# Mutating a minibinder against a DUF7684 protein

The target is a DUF7684 domain-containing protein from Paludibacterium paludis.

Target sequence: MYRSNISVFSPTEPCSTAGLKKPFAVLLDTRDPLWADSTFLNQKVAELLDMGCRYYVCFGPQSEFVHDQIDDVILNRACEESVLTTFHDDEAITDVVNFFRVVAMSGMVGGLLLADDQKSWLGKL

Starting binder sequence: SPAVDEVLARFIMYLMEIGKPLSYEERVRVAREIIREVAGEDTPEGREALEAVIKAYRKMRVQ

Computed backbone of the complex, before any changes:
Amino acid sequence: MYRSNISVFSPTEPCSTAGLKKPFAVLLDTRDPLWADSTFLNQKVAELLDMGCRYYVCFGPQSEFVHDQIDDVILNRACEESVLTTFHDDEAITDVVNFFRVVAMSGMVGGLLLADDQKSWLGKL
Amino acid sequence: SPAVDEVLARFIMYLMEIGKPLSYEERVRVAREIIREVAGEDTPEGREALEAVIKAYRKMRVQ
């Protein structure tokens, strides 16, 4: 598995320093309860949209809720290009990483993982 | 399976290019066209890939 084009940040770090070119995909570890905070979610999604993120992959038990909230943010913006969101609430980390690398990042110049518990992703990306 | 992954990747790229939701009939038609190229018609891999496309679409939003 090749992994050199996935940048890893915490959800609270400014993503603009990642040096990502657009379009890119993001994998969100929504096990972090911060994603239930609508102010945080709205601000982070707006940041990612402005940077050219076109695919939002949500992982975790609350991933469908987060996915629906992200969709609402996207609908409220006048985006010329399509944006996709998916949720993965019953998959192992290794399975969602395979989906992200092989499916979600297809046609993208890179990928970004936002995770507070980065240790749980170690060696799996 | 690699064939299933390739079909899904191509289907998602198509969705990104077209930029609008597809009807069920359109999803099946587009998926079958991709499957023909990637796995061939009437193969176990092709049937698995079609199921994967339909299942994946239920979990996504296209804006």

All structures and effects here are computed, not measured, and come from comparing predicted interfaces.

## Step 1: I12W and L15K

Q: In the binder's first helix, I12 rests against target Y55, L84 and V103, while L15 grazes target S82. Is complex formation favoured or disfavoured by I12W with L15K?

A: Disfavoured, the prediction says, and the binder cannot be placed reliably. A bulky indole may crowd this hydrophobic patch, or lysine's charge may suit it poorly. The starting design stays.

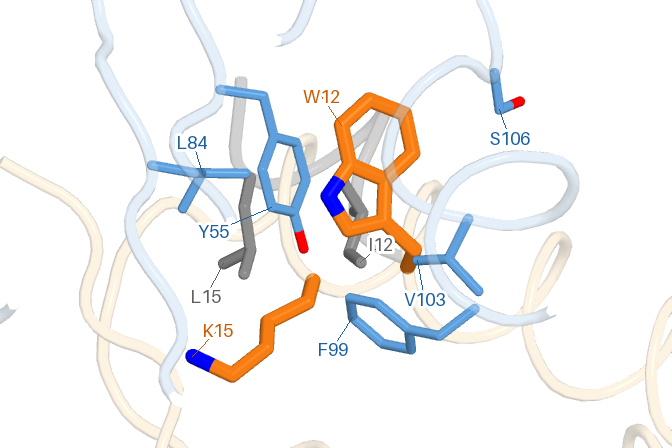
I12W and L15K near target Y55, L84 and V103, with old side chains gray, new ones orange and target residues blue. Throughout, dashed lines are the polar contacts of just the one model drawn; the text follows the consensus of the predictions, so the two can differ.

## Step 2: A3S and A56L

Q: Neither binder A3, in the first helix, nor A56, in the third, steadily touches the target. Is the effect of A3S with A56L on affinity positive, negative or null?

A: Strongly positive, as predicted. L56 reaches target F99, and binder I12 shifts from target L84 and V103 toward F99 and S106. S3 makes no steady contact, so leucine covering an aromatic ring is the likelier cause, though neither mutation is tested alone. Both carry forward.

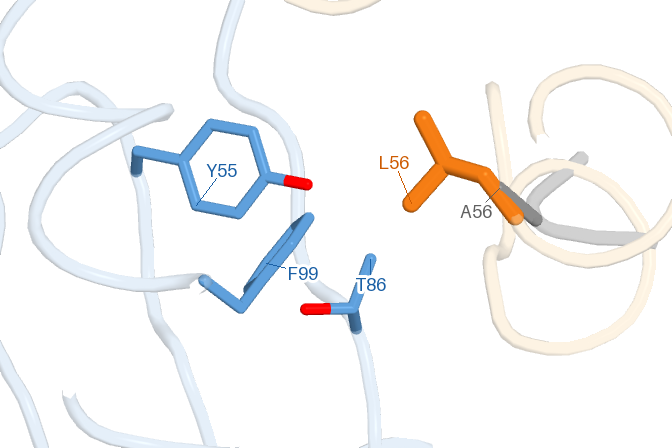
A56L beside target Y55, T86 and F99.

## Step 3: E6D and M13V

Q: In the binder's first helix, E6 brushes target M105 and M13 lies against target S106. Where does the variant with E6D and M13V stand relative to the best design so far?

A: About level in predicted binding. D6 loses a marginal contact, while V13 still meets target S106, suggesting that methionine's length is dispensable. Neither is kept.

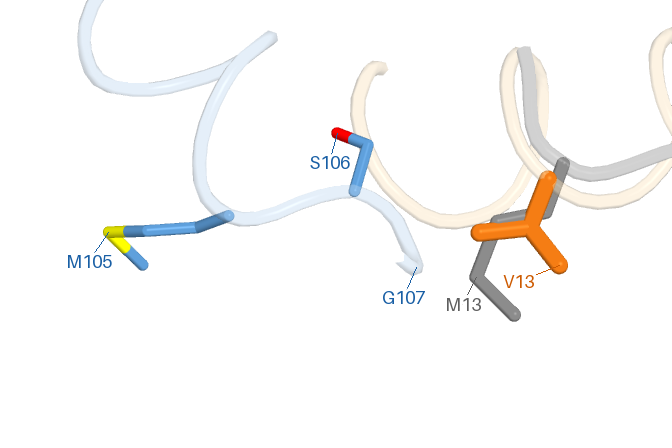
M13V beside target M105, S106 and G107.

## Step 4: D5E and L56K

Q: Binder D5, in the first helix, touches target V102, and binder L56 covers target F99. Could D5E with L56K weaken the interaction?

A: Yes, it is predicted to weaken greatly, with no dependable binding arrangement left. Putting a charge against F99 in place of leucine is a plausible cause, although D5E may contribute. Both are dropped.

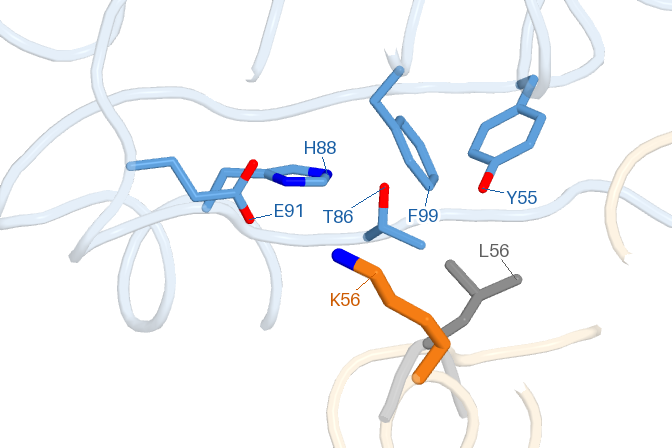
L56K near target Y55, T86 and F99.

## Step 5: I54V

Q: Binder I54, in the third helix, has no lasting target contact. Does I54V favour or disfavour complex formation?

A: Neither; predicted formation is essentially unaffected. V54 also stays clear of the target, so removing a carbon here probably matters little. I54 stays.

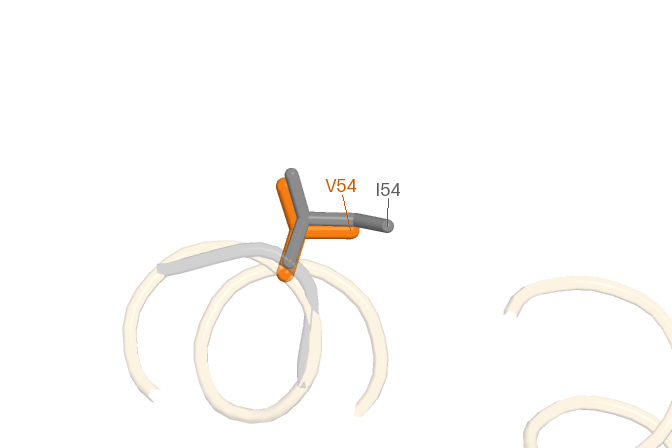
I54V, with no target residue near enough to draw.

## Step 6: M13L and R61H

Q: Binder M13 touches target S106. R61, on the binder's terminal strand, lies against target H67 and D71 and forms a salt bridge with D68. What effect do M13L and R61H have on affinity?

A: Roughly null, by prediction. L13 only skims target S106, and H61 only skims H67. The lost salt bridge may have been worth little, as is common for solvent-exposed pairs. Neither mutation is kept.

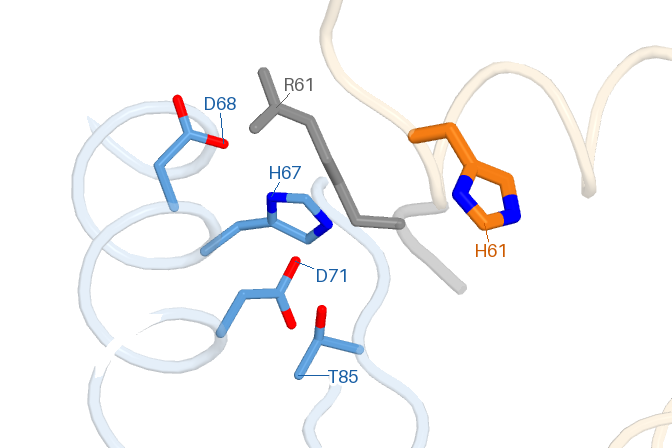
R61H near target H67, D68 and D71.

## Step 7: D5Q and L15I

Q: Binder D5 meets target V102, and binder L15 now sits against target L84. Where do D5Q and L15I leave binding relative to the best design so far?

A: Behind it, in the prediction. Both new residues keep those partners, but binder A9 loses target M105 and I12 loses target S106. The first helix may sit less snugly, though the contacts do not show which mutation is responsible. Both are dropped.

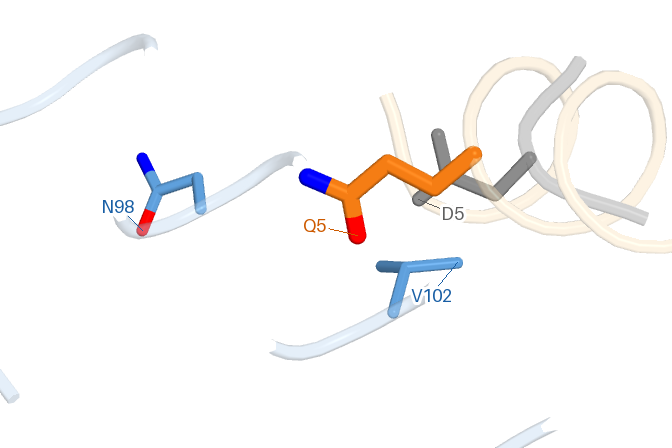
D5Q beside target N98 and V102.

## Step 8: D5N and L56V

Q: Binder D5 and L56 contact target V102 and F99, respectively. Could D5N with L56V weaken the interaction?

A: Yes, a large loss is predicted. N5 still meets target V102, but V56 hardly reaches target T86 and F99, and binder I12 also loses F99. Valine is hydrophobic but may be too short to fill the space. Neither is kept.

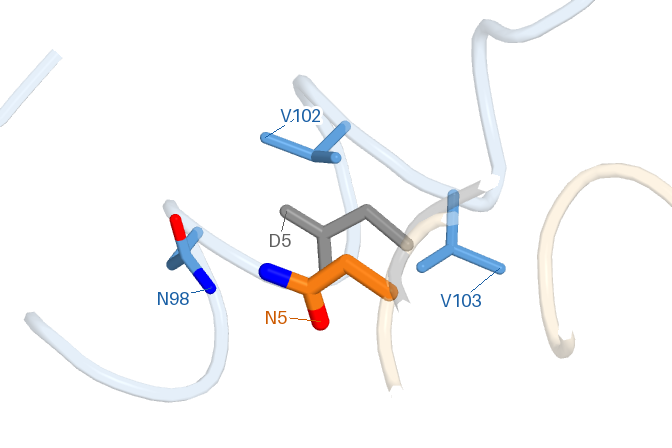
D5N near target N98, V102 and V103.

## Step 9: A9K and R61K

Q: Binder A9, in the first helix, touches target M105 and hydrogen-bonds to S106 through backbone. Binder R61 contacts target H67, D68 and D71. Is complex formation favoured or disfavoured by A9K with R61K?

A: Favoured, according to the prediction. K9 lies along target S106, while K61 touches target H67 and F87 and forms salt bridges with E64 and D68. Binder M13 also gains target G107. Broader contact may explain the gain, but neither lysine can be credited alone. Both carry forward.

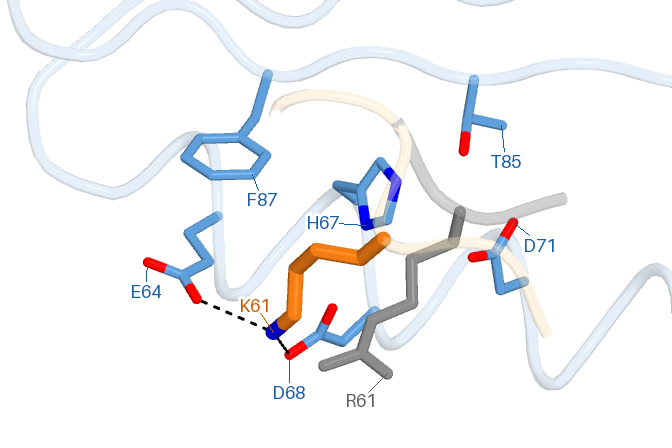
R61K among target E64, H67, D68 and F87.

## Step 10: K9V and M13N

Q: Binder K9 touches target S106, and binder M13 spans target S106 and G107. Is the effect of K9V with M13N on affinity positive, negative or null?

A: Negative, as modelled. V9 meets target V103 and S106, but N13 only grazes S106, and binder M16 loses target M108. This loop may prefer a nonpolar neighbour at binder position 13, or branched valine may fit poorly at 9. Both are dropped.

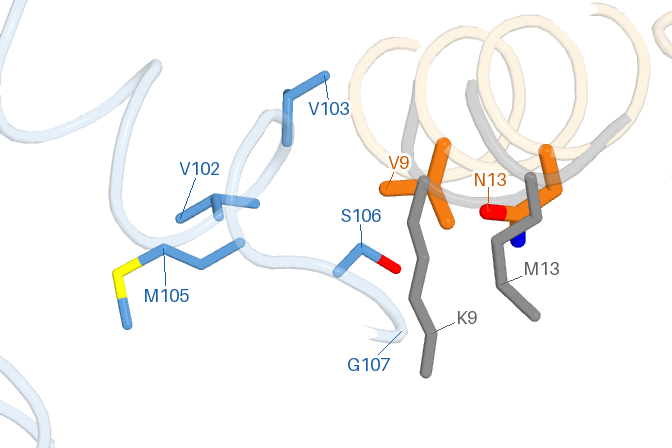
K9V and M13N near target V103, S106 and G107.

## Step 11: Q63R

Q: Q63, the binder's last residue, has no steady target contact in the best design so far. Where does Q63R stand against that design?

A: Ahead in predicted binding. R63 forms a salt bridge with target D71, lies against I74 and L75, and makes backbone hydrogen bonds with S82 and V83. Binder K61 gains backbone pairing with target T85. Arginine appears to anchor the strand's end so that it pairs along the target's strand. Q63R carries forward.

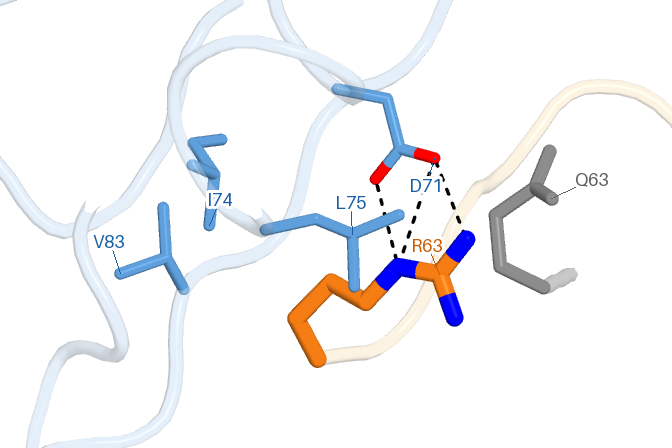
Q63R near target D71, I74, L75 and V83, with the old binder overlaid on the new pose.

## Step 12: I12T and V62L

Q: Binder I12 touches target Y55 and S106, and V62, on the binder's strand, touches target L84. Could I12T with V62L weaken the interaction?

A: Unlikely; predicted binding stays similar. T12 meets target Y55 and V103, and L62 keeps L84. Threonine's branched shape and leucine's nonpolar surface probably preserve enough of the fit. Neither is kept.

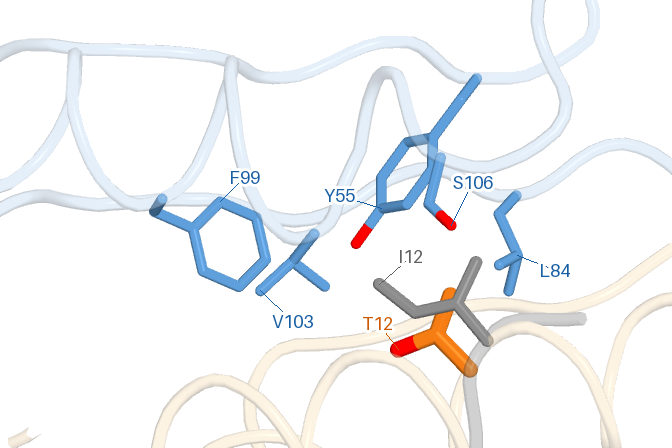
I12T beside target Y55, L84 and V103.

## Step 13: M13L and K61E

Q: Binder M13 contacts target S106 and G107. Binder K61 touches target H67 and D71 and pairs with the backbone of T85. Do M13L and K61E favour or disfavour complex formation?

A: Neither, as computed. L13 retains target S106. E61 brings a negative charge close to target D71, yet keeps the backbone pairing, which may matter more here than charge. Neither mutation is kept.

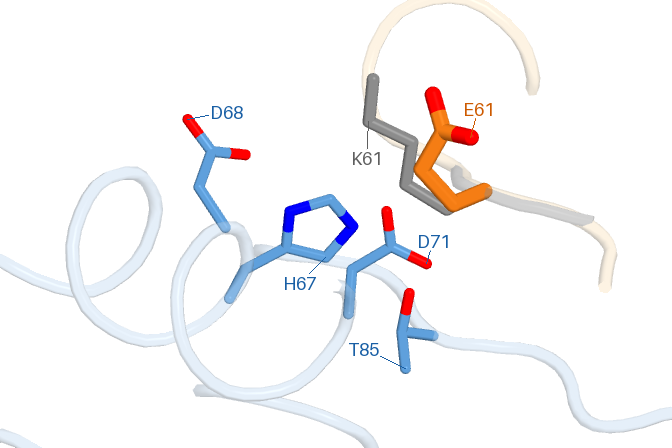
K61E near target H67, D68, D71 and T85.

## Step 14: M16R and V28L

Q: Binder M16, in the first helix, nestles among target R54, L84 and M108. Binder V28, in the second, has no steady target contact. What effect do M16R and V28L have on affinity?

A: About null, the prediction says. R16 keeps the same partners despite the like charge of target R54, and L28 stays off the interface. Arginine's aliphatic stem probably stands in for methionine. Both are set aside.

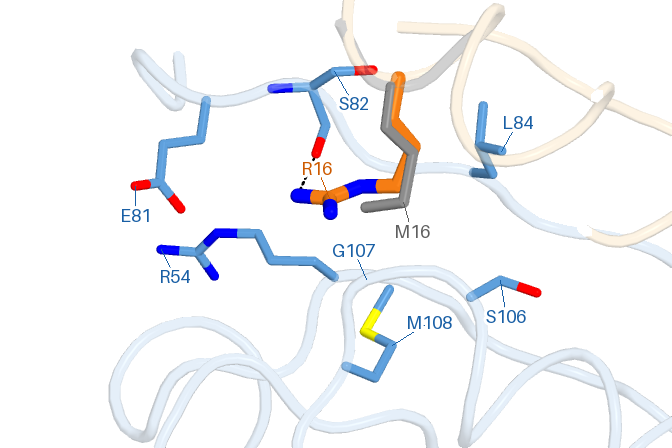
M16R among target R54, L84 and M108.

## Step 15: K9N

Q: Binder K9 rests on target S106. Where does K9N stand relative to the best design so far?

A: About level in predicted binding. N9 hydrogen-bonds to target S106 and the backbone of M105, while binder M13 loses target G107. Polar bonds seem to replace lysine's surface contact, so a positive charge appears unnecessary. K9 stays.

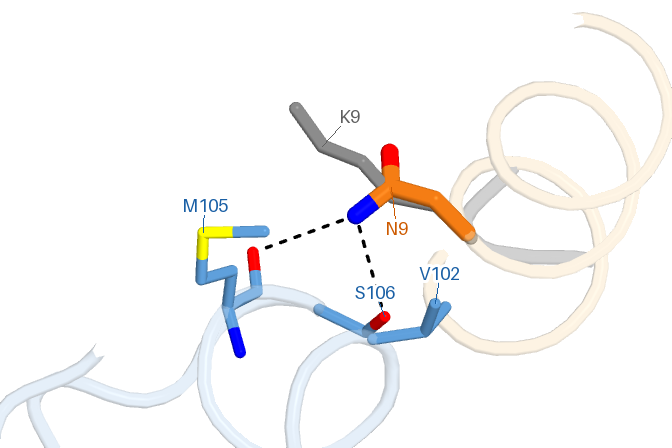
K9N beside target V102, M105 and S106.

## Step 16: R63K

Q: Binder R63 pairs its charge with target D71, lies against I74 and L75, and makes backbone bonds with S82 and V83. Could R63K weaken the interaction?

A: Yes, weaker binding is predicted. K63 gives up those contacts and merely brushes target D72, while binder K61 loses its pairing with target T85. Charge alone seems insufficient: arginine's broad, flat guanidinium group probably holds this site better. R63 stays.

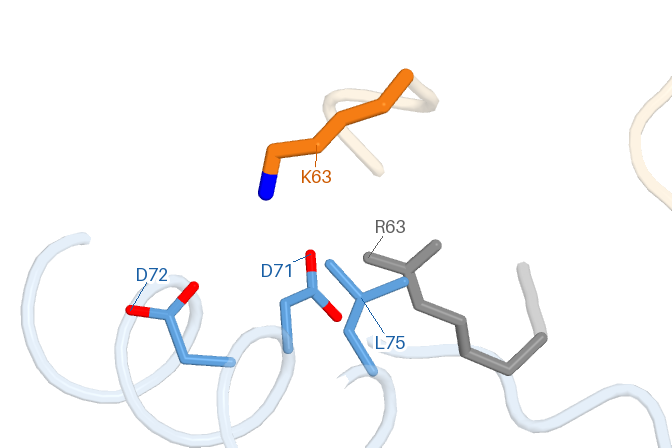
R63K near target D71, D72 and L75, with the old binder overlaid on the new pose.

## Step 17: D5N

Q: Binder D5 touches target V102. Is complex formation favoured or disfavoured by D5N alone?

A: Neither; the prediction hardly changes. N5 keeps the same contact, probably because it has nearly the same shape. This points to L56V as the cause of the large loss in step 8, although the surrounding design has since changed. D5 stays.

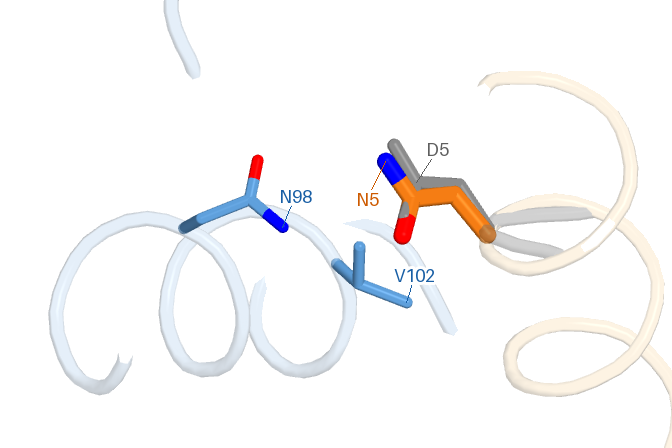
D5N beside target N98 and V102.

## What the target wants

The best design comes from step 11. It carries A3S, A9K, A56L, R61K and Q63R, and its predicted binding is far better than the starting design's.

Final binder sequence: SPSVDEVLKRFIMYLMEIGKPLSYEERVRVAREIIREVAGEDTPEGREALEAVIKLYRKMKVR

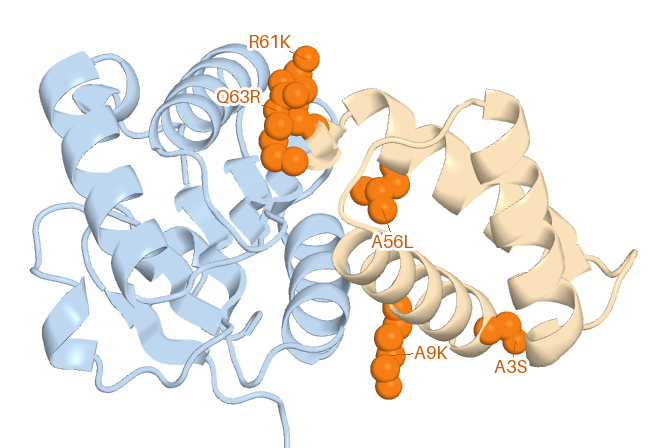
The final complex, with the target pale blue, the binder pale orange and side chains that differ from the start as orange spheres.

The predictions favour leucine at binder position 56, reaching target F99 and T86, and arginine at 63, against target D71, I74 and L75. Between them, binder K59 forms salt bridges with target D89 and D90, and the backbones of binder 59, 61 and 63 pair with target F87, T85 and V83. Nonpolar residues at binder 60 and 62 cover target L84. Position 61 tolerates varied side chains, even an acidic one.

On the first helix, the favoured design has a medium-sized branched residue at 12 against target Y55, leucine at 15 against L84, and a long side chain at 16 reaching R54, L84 and M108. Facing target S106, lysine or asparagine serves at binder 9, and a nonpolar residue at 13.

The predictions argue against shortening or charging binder position 56, and against lysine at 63. I12W with L15K, D5Q with L15I, and K9V with M13N are also disfavoured, though only as pairs.